Biochemist: The target is an archaeal MoaD/ThiS family protein: MRVEVVYENESLIFESEVPTTISTILNELDIPSSTVLAVYNDTIVPHSSTISEDIKIELIVVSSGG

The starting antibody Fv, with heavy (HC) and light (LC) chains each numbered sequentially, is: VH: QVQLVESGAEVKKPGSSVKVSCKASGGISGYYFISWVRQAPGQGPEWMGGIILRLDITKYAPKFQGRVTITADDFAGTVYMELSSLRSEDTAMYYCAKEEFFDNAAGFGVWGKGTTVTVSS VL: QSVLTQPPSVSAAPGQKVTISCSGSSSSPIFTSDSWYQQLPGTAPKLLIYDEDQRPSGIPDRFSGSKSGTSATLGITGLQTGDEADYYCGTTQFGPEYTTVFGGGTKLTVL

Modelled complex:
Amino acid sequence: MRVEVVYENESLIFESEVPTTISTILNELDIPSSTVLAVYNDTIVPHSSTISEDIKIELIVVSSGG
Amino acid sequence: QVQLVESGAEVKKPGSSVKVSCKASGGISGYYFISWVRQAPGQGPEWMGGIILRLDITKYAPKFQGRVTITADDFAGTVYMELSSLRSEDTAMYYCAKEEFFDNAAGFGVWGKGTTVTVSS
Amino acid sequence: QSVLTQPPSVSAAPGQKVTISCSGSSSSPIFTSDSWYQQLPGTAPKLLIYDEDQRPSGIPDRFSGSKSGTSATLGITGLQTGDEADYYCGTTQFGPEYTTVFGGGTKLTVL
């Protein structure tokens, strides 16, 4: 599967042969999970959500102090 | 740890509106998803809607869309729920509850004690 | 818009095991999450199980959750009289629209 991750006006690509959580994807992309919310089809989804198909997710930066 | 406290019980007439508040305390100002869940006597809980503090992103259950308005005062850590055009079927215990989107907590892990809204003629 | 169906009541003796079923949830694990709540008389619901089979901190391992197809199951072993309560399943759908739906509840009697 191929996941497009939109983060800070950039499109990042994650690929895996197996279903993968958003949490794992964020870790592989070196994005601190505590700083972002994940959005799919205008719906906020938890980082525990497992992705098993080609999709696009958008990250909203919500860092504390910012 | 976050604690949730709803405002006091209310008695209302049919056709009026009620506004209930929920204060999140414990000295934490995070991006919490605070929902309103009601429970009529002898029935299961019913999710009404919620808001993410500090982002003003709201979600409403289809059944309540158009009748419920959820707002927040982010600095006070207070969420408000206003339900309009009240009917006797709206008599229930009203809870605020918190879900965390960051930590794989898709369920409501923190609940207030609830507040009663009674709609009677 | 899902309708979650639970048996209205179950009963078992102290020390025994009971299971509570919940049918009508989505069969796809993507963007859905199933949960279970305990409600003691006069109190707010308390989260027992999230994400199908995960326990929050403080919930003993005699409470367990599982899902097969559109059916979720709560298991309780070593029943205690303090487990007498109403139990609700819930399902959260994160897309295309965020919603949460609860079951009608199951009353557990410990005899």

Structural biologist: Every structure and binding effect here is a prediction, presumably a reasonable guess, but not a measurement.

Biochemist: The first mutant combines LC F31L in CDR-L1 and LC P96K in CDR-L3. Neither original residue has reliably modelled contacts. How would you characterise the effect?

Structural biologist: Neutral: predicted binding is essentially unaltered. Neither version can be placed confidently on the target, so the starting design remains the parent sequence, our best so far.

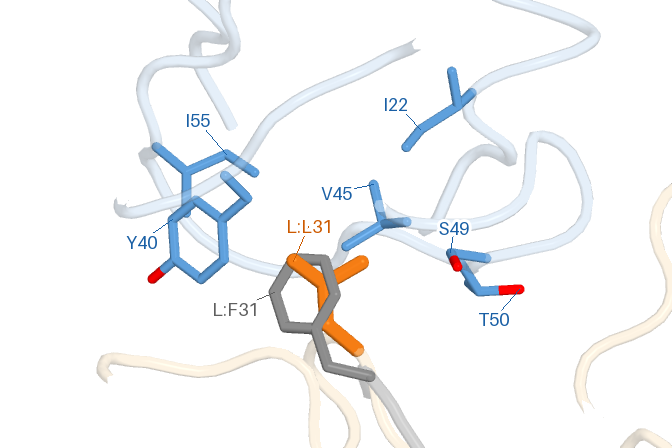
LC F31L near target Y40, V45 and S49, with the old side chain gray, the new one orange and target residues blue. Throughout, dashed lines are the polar contacts of just the one model drawn; the discussion ignores those that don't recur across predictions.

Biochemist: How would you classify HC F101Y in CDR-H3 with LC F94Y? Again, the old contacts are uncertain.

Structural biologist: Affinity-enhancing, by prediction, and this becomes the parent sequence. HC Y101 lies against target I44, V45 and P46, with a backbone-to-backbone hydrogen bond to H47. LC Y94 also meets P46. Aromatic rings suit proline, and the added hydroxyls may suit a partly exposed surface, but neither replacement can take sole credit.

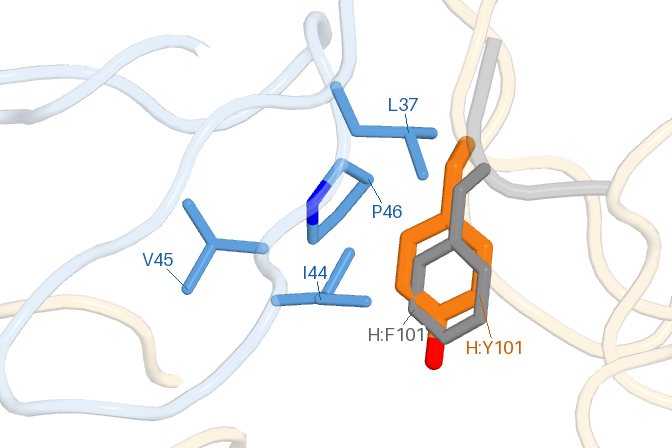
HC F101Y beside target I44, V45 and P46.

Biochemist: Do HC A105V and LC D51G make a weaker binder? The alanine has no consistent contact, while the CDR-L2 aspartate hydrogen-bonds to target S48.

Structural biologist: Not weaker, just about equivalent in the prediction, so the parent sequence stays. The hydrogen bond disappears, HC V105 grazes S48, and HC Y101 loses target V45. That bond may be worth little, or the valine may compensate.

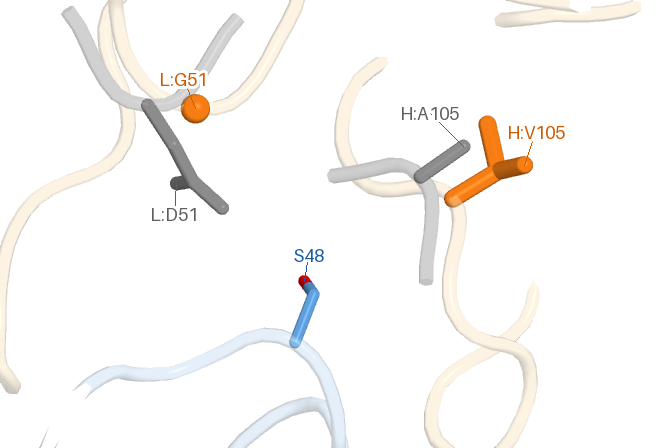
LC D51G and HC A105V around target S48.

Biochemist: What is your verdict on LC Y94K with LC G95V? The tyrosine rests on target P46, and the glycine brushes T43.

Structural biologist: Unfavourable; predicted binding falls sharply, and no dependable pose remains. A flexible, charged lysine is probably a poor substitute for a ring against proline, though valine also restricts the loop.

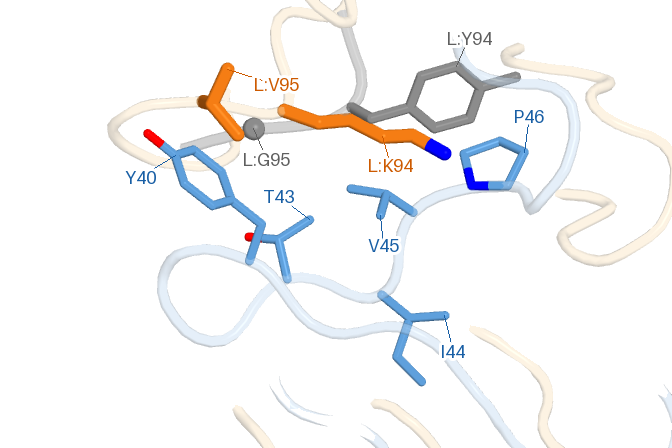
LC Y94K and G95V near target Y40, T43 and P46.

Biochemist: Is binding lower or higher after HC Y31R and HC Y101H? The first tyrosine, in CDR-H1, covers target L37 and V62; the second covers I44 through P46 and bonds to H47.

Structural biologist: Predicted to be lower, with the docking now uncertain. Both replacements bring more polar groups to largely hydrophobic surfaces, which may explain it.

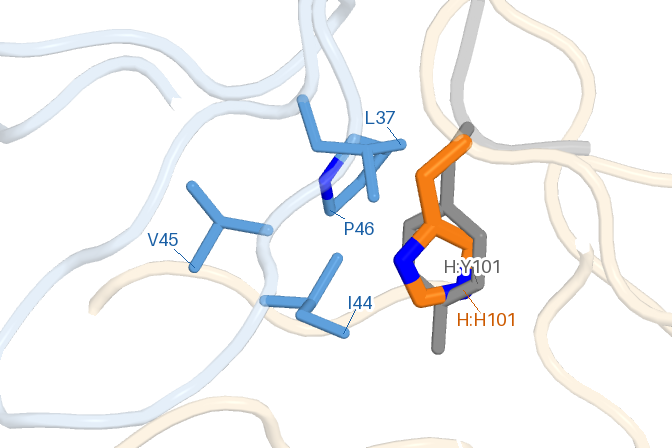
HC Y101H beside target I44, V45 and P46.

Biochemist: Characterise HC R54I, in CDR-H2, with HC N104S. The old residues just reach target S63 and S48, respectively.

Structural biologist: Neutral: modelled binding hardly changes, and we keep the parent sequence. Neither new residue holds a contact, and HC F102 loses its backbone hydrogen bond to target H47. The replaced side chains seem peripheral.

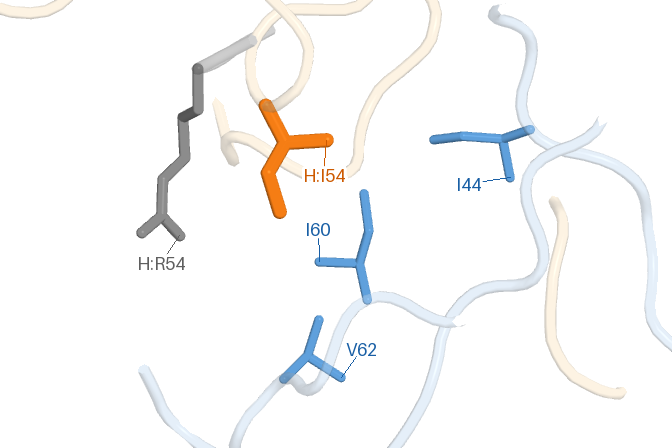
HC R54I near target I44, I60 and V62, with the old binder laid onto the new pose.

Biochemist: Where would you class HC A105E with LC G95I? The alanine makes no lasting contact, and the glycine skims target T43.

Structural biologist: As affinity-enhancing in the model, so both enter the parent sequence. LC I95 fits against target Y40, T43 and V45, while HC E105 only grazes S48. Added hydrophobic contact from isoleucine is the likelier cause, though it is not isolated.

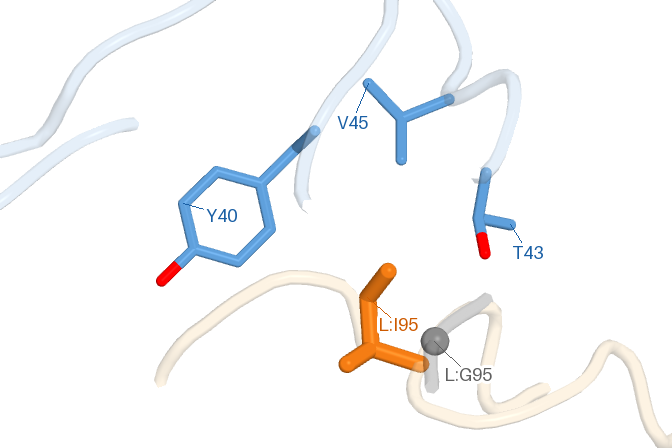
LC G95I beside target Y40, T43 and V45.

Biochemist: Would LC F31P with LC Y94L weaken binding? The phenylalanine nestles among target Y40, V45, S49 and I51, and the tyrosine sits on P46.

Structural biologist: Yes, it is predicted to be much weaker, with no trustworthy placement. Both rings are gone, and smaller aliphatic residues probably cannot cover the same surfaces.

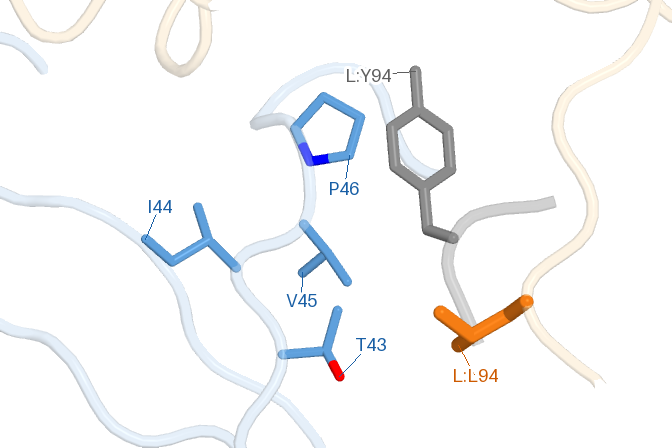
LC Y94L near target V45 and P46, with the mutant laid onto the earlier design's pose.

Biochemist: Your verdict on HC F102P with LC F31L? HC F102 contacts target S34, L37 and V62, and its backbone bonds to H47. LC F31 occupies the patch around target Y40 and I51.

Structural biologist: Unfavourable; expected binding plunges, and the pose becomes unreliable. Proline removes a ring and a backbone NH, and may bend CDR-H3. LC F31L looked harmless earlier, but there was then no defined interface to lose.

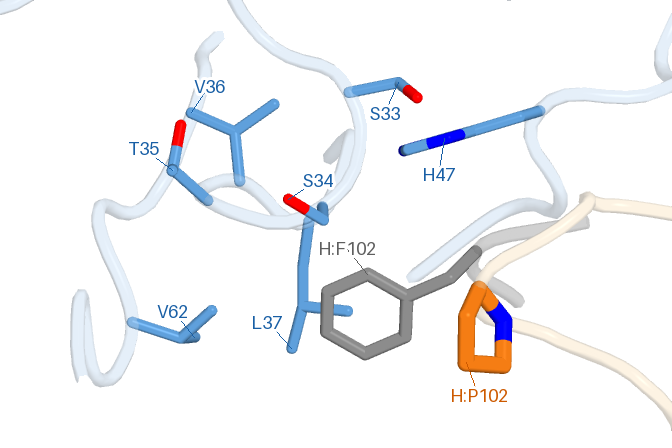
HC F102P near target S34, L37 and H47, with the mutant laid onto the earlier design's pose.

Biochemist: Lower or higher with LC F31S and LC Y94F? The old rings again face the target's Y40 patch and P46.

Structural biologist: Far lower, the prediction says, without a settled pose. Serine presumably leaves the hydrophobic patch uncovered, although losing the tyrosine hydroxyl could matter too.

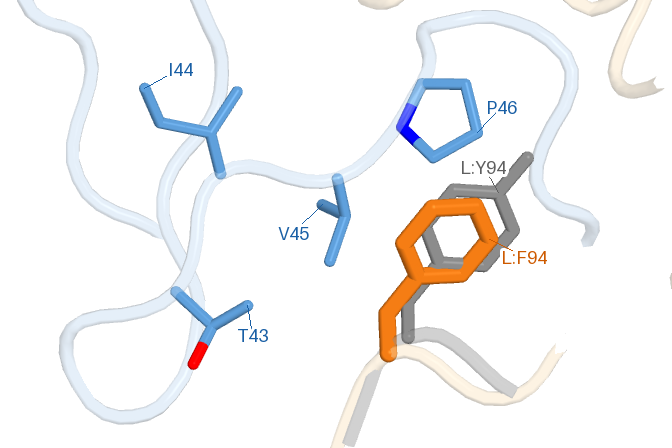
LC Y94F near target V45 and P46, with the mutant laid onto the earlier design's pose.

Biochemist: What is the effect of HC A106Y with LC Y94I? The alanine lightly touches target S48, and the tyrosine leans on P46.

Structural biologist: Strongly unfavourable: predicted binding suffers, and the binder cannot be positioned with confidence. The new tyrosine may crowd the interface, or isoleucine may be unable to stand in for the old ring.

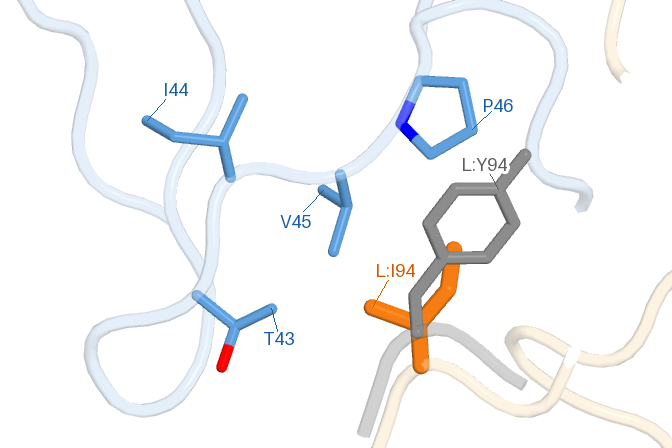
LC Y94I beside target T43, V45 and P46.

Biochemist: Classify HC Y32A with LC I95F. The tyrosine has no regular target contact; the isoleucine meets target Y40, T43 and V45.

Structural biologist: Predicted to be affinity-enhancing, giving a new parent sequence. LC F95 lies against target Y40, N41 and T43, where a broad ring plausibly fits the loop better. HC A32 makes no consistent contact, but an indirect contribution is possible.

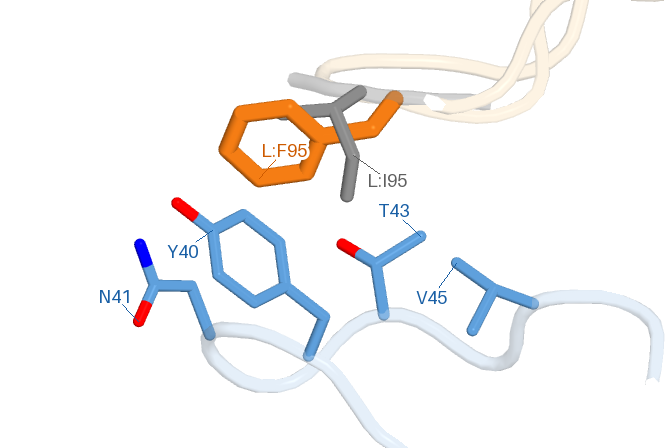
LC I95F beside target Y40, N41 and T43.

Biochemist: Is the binder weaker with HC N104D and HC A106I? The asparagine brushes target S23, H47 and S48, and the alanine brushes S48.

Structural biologist: Stronger, in fact, as modelled, and the parent sequence takes both. HC D104 hydrogen-bonds to target S23, in a helix, and HC I106 presses against P46. Carboxylate is a good acceptor and isoleucine adds nonpolar surface, so either could help.

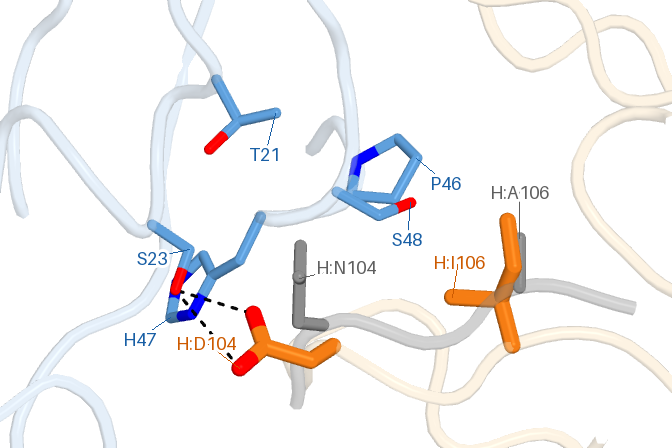
HC N104D and A106I near target S23, P46 and S48.

Biochemist: What verdict for HC Y31W with HC L55V? The tyrosine covers target L37 and V62; the leucine grazes L37 and I44.

Structural biologist: Unfavourable; computed binding drops steeply. HC V55 gains closer contact with L37, but HC W31 only skims target S34 and L37. HC I106 loses target P46, and LC D51 its bond to S48. The bulkier tryptophan may shift the whole binder.

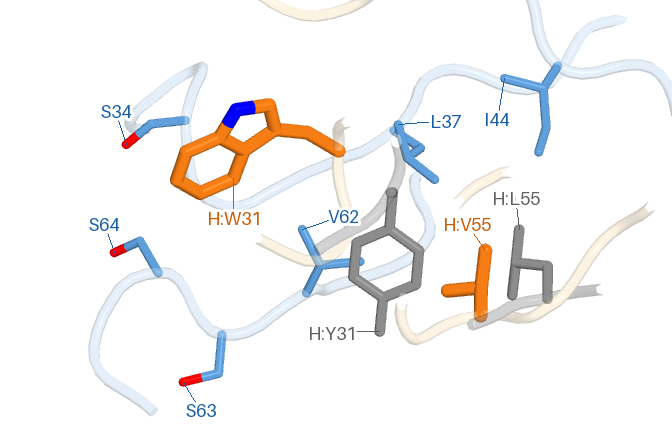
HC Y31W and L55V near target S34, L37 and V62.

Biochemist: Which way does binding go with HC F102Y and LC Y94F? The phenylalanine contacts target L37 and bonds through its backbone to H47; the tyrosine contacts P46.

Structural biologist: Much lower, by prediction. Yet those contacts all survive, and HC Y102 adds packing against H47. The contacts do not explain this loss.

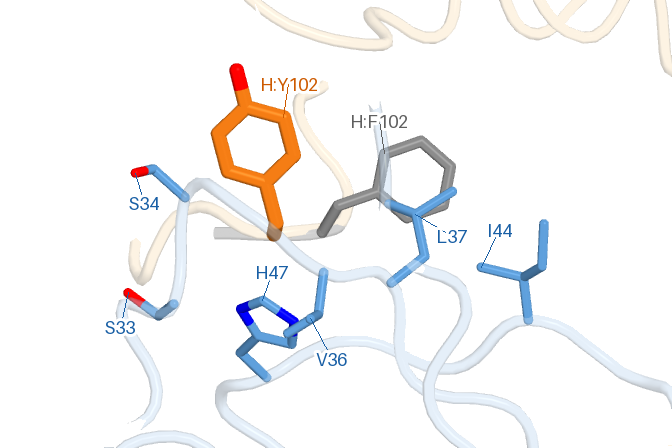
HC F102Y beside target L37 and H47.

Biochemist: Characterise HC F102H with LC Y94V, replacing those same rings on target L37 and P46.

Structural biologist: Very unfavourable for predicted binding. HC H102 touches target L37 and H47 but lacks the backbone bond. LC V94 meets target V45 and P46, and LC I30 gains Y40. However, HC I106 loses P46, LC F31 loses V45, and LC D51 loses its S48 bond. The smaller residues apparently reseat the interface.

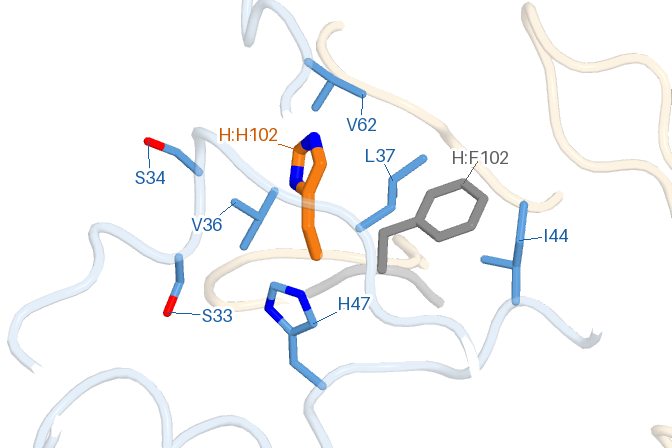
HC F102H beside target L37, H47 and V62.

Biochemist: How do you classify HC Y31H with HC F102Y? The tyrosine spans target L37 and V62, while the phenylalanine meets L37 and bonds to H47.

Structural biologist: Neutral in the model, so the parent sequence stands. HC H31 retains only V62; HC Y102 keeps its contacts and also rests against H47. Since HC F102Y is tolerated here, LC Y94F probably caused the earlier loss, suggesting that the LC Y94 hydroxyl matters.

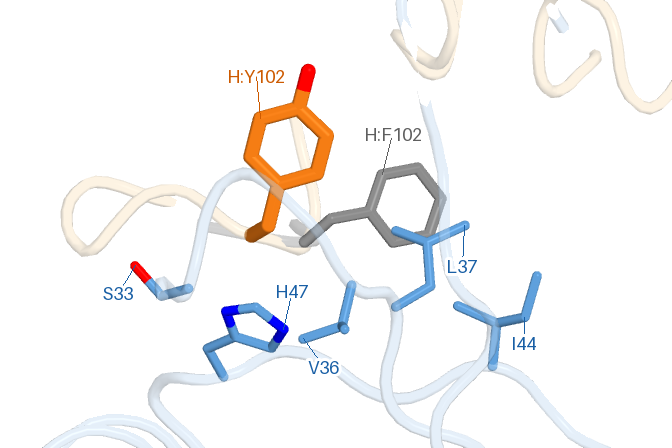
HC F102Y near target V36, L37 and H47.

Biochemist: Do HC I106P and LC F31H weaken binding? The isoleucine touches target P46, and the phenylalanine touches Y40, V45, S49 and I51.

Structural biologist: Yes, greatly, according to the prediction. HC P106 still reaches P46, but LC H31 holds no contact, and LC F95 loses target T43. Histidine is probably too polar for that patch, though proline may also distort CDR-H3.

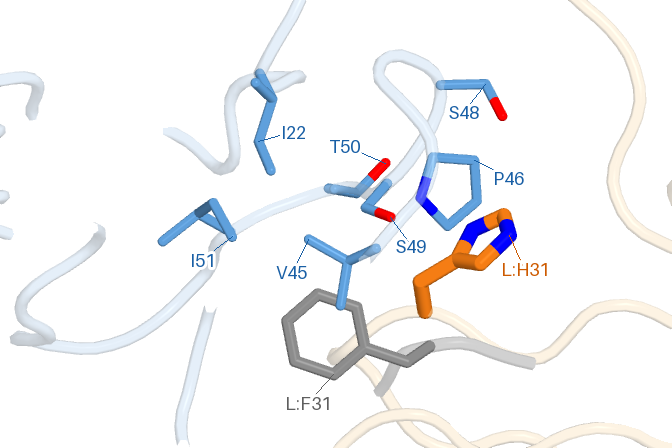
LC F31H near target V45, S49 and I51.

Biochemist: Which design is best overall?

Structural biologist: The parent sequence carrying HC Y32A, F101Y, N104D, A105E and A106I, plus LC F94Y and G95F. It is predicted to bind far better than the start, with moderate confidence in the interface: VH: QVQLVESGAEVKKPGSSVKVSCKASGGISGYAFISWVRQAPGQGPEWMGGIILRLDITKYAPKFQGRVTITADDFAGTVYMELSSLRSEDTAMYYCAKEEYFDDEIGFGVWGKGTTVTVSS VL: QSVLTQPPSVSAAPGQKVTISCSGSSSSPIFTSDSWYQQLPGTAPKLLIYDEDQRPSGIPDRFSGSKSGTSATLGITGLQTGDEADYYCGTTQYFPEYTTVFGGGTKLTVL

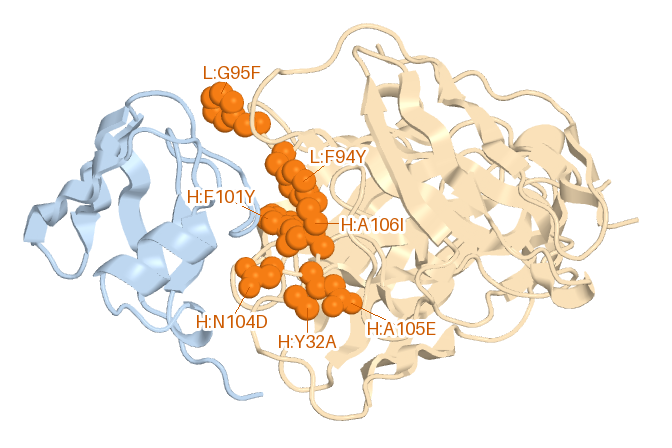
The final complex, with the target pale blue, the binder pale orange and side chains that differ from the start as orange spheres.

Biochemist: What does this target want from a binder?

Structural biologist: The predictions favour aromatic and hydrophobic coverage of the target loop from Y40 to H47. Target P46 is central, surrounded by HC Y101, HC I106 and LC Y94. They also favour phenylalanine at LC 31 against target Y40, V45, S49 and I51, and at LC 95 against Y40, N41 and T43. Around target L37 and V62, HC 102 accepts phenylalanine or tyrosine, and HC 31 tyrosine or perhaps histidine. Backbone bonds from HC 101 and 102 reach target H47, while aspartates at HC 104 and LC 51 bond to S23 and S48, the latter seemingly dispensable.

The predictions argue against replacing LC Y94, even with phenylalanine, or making LC F31 smaller or more polar. They also disfavour arginine or tryptophan at HC 31, histidine at HC 101, and proline or histidine at HC 102. Because replacements always come in pairs, each of these preferences remains an inference.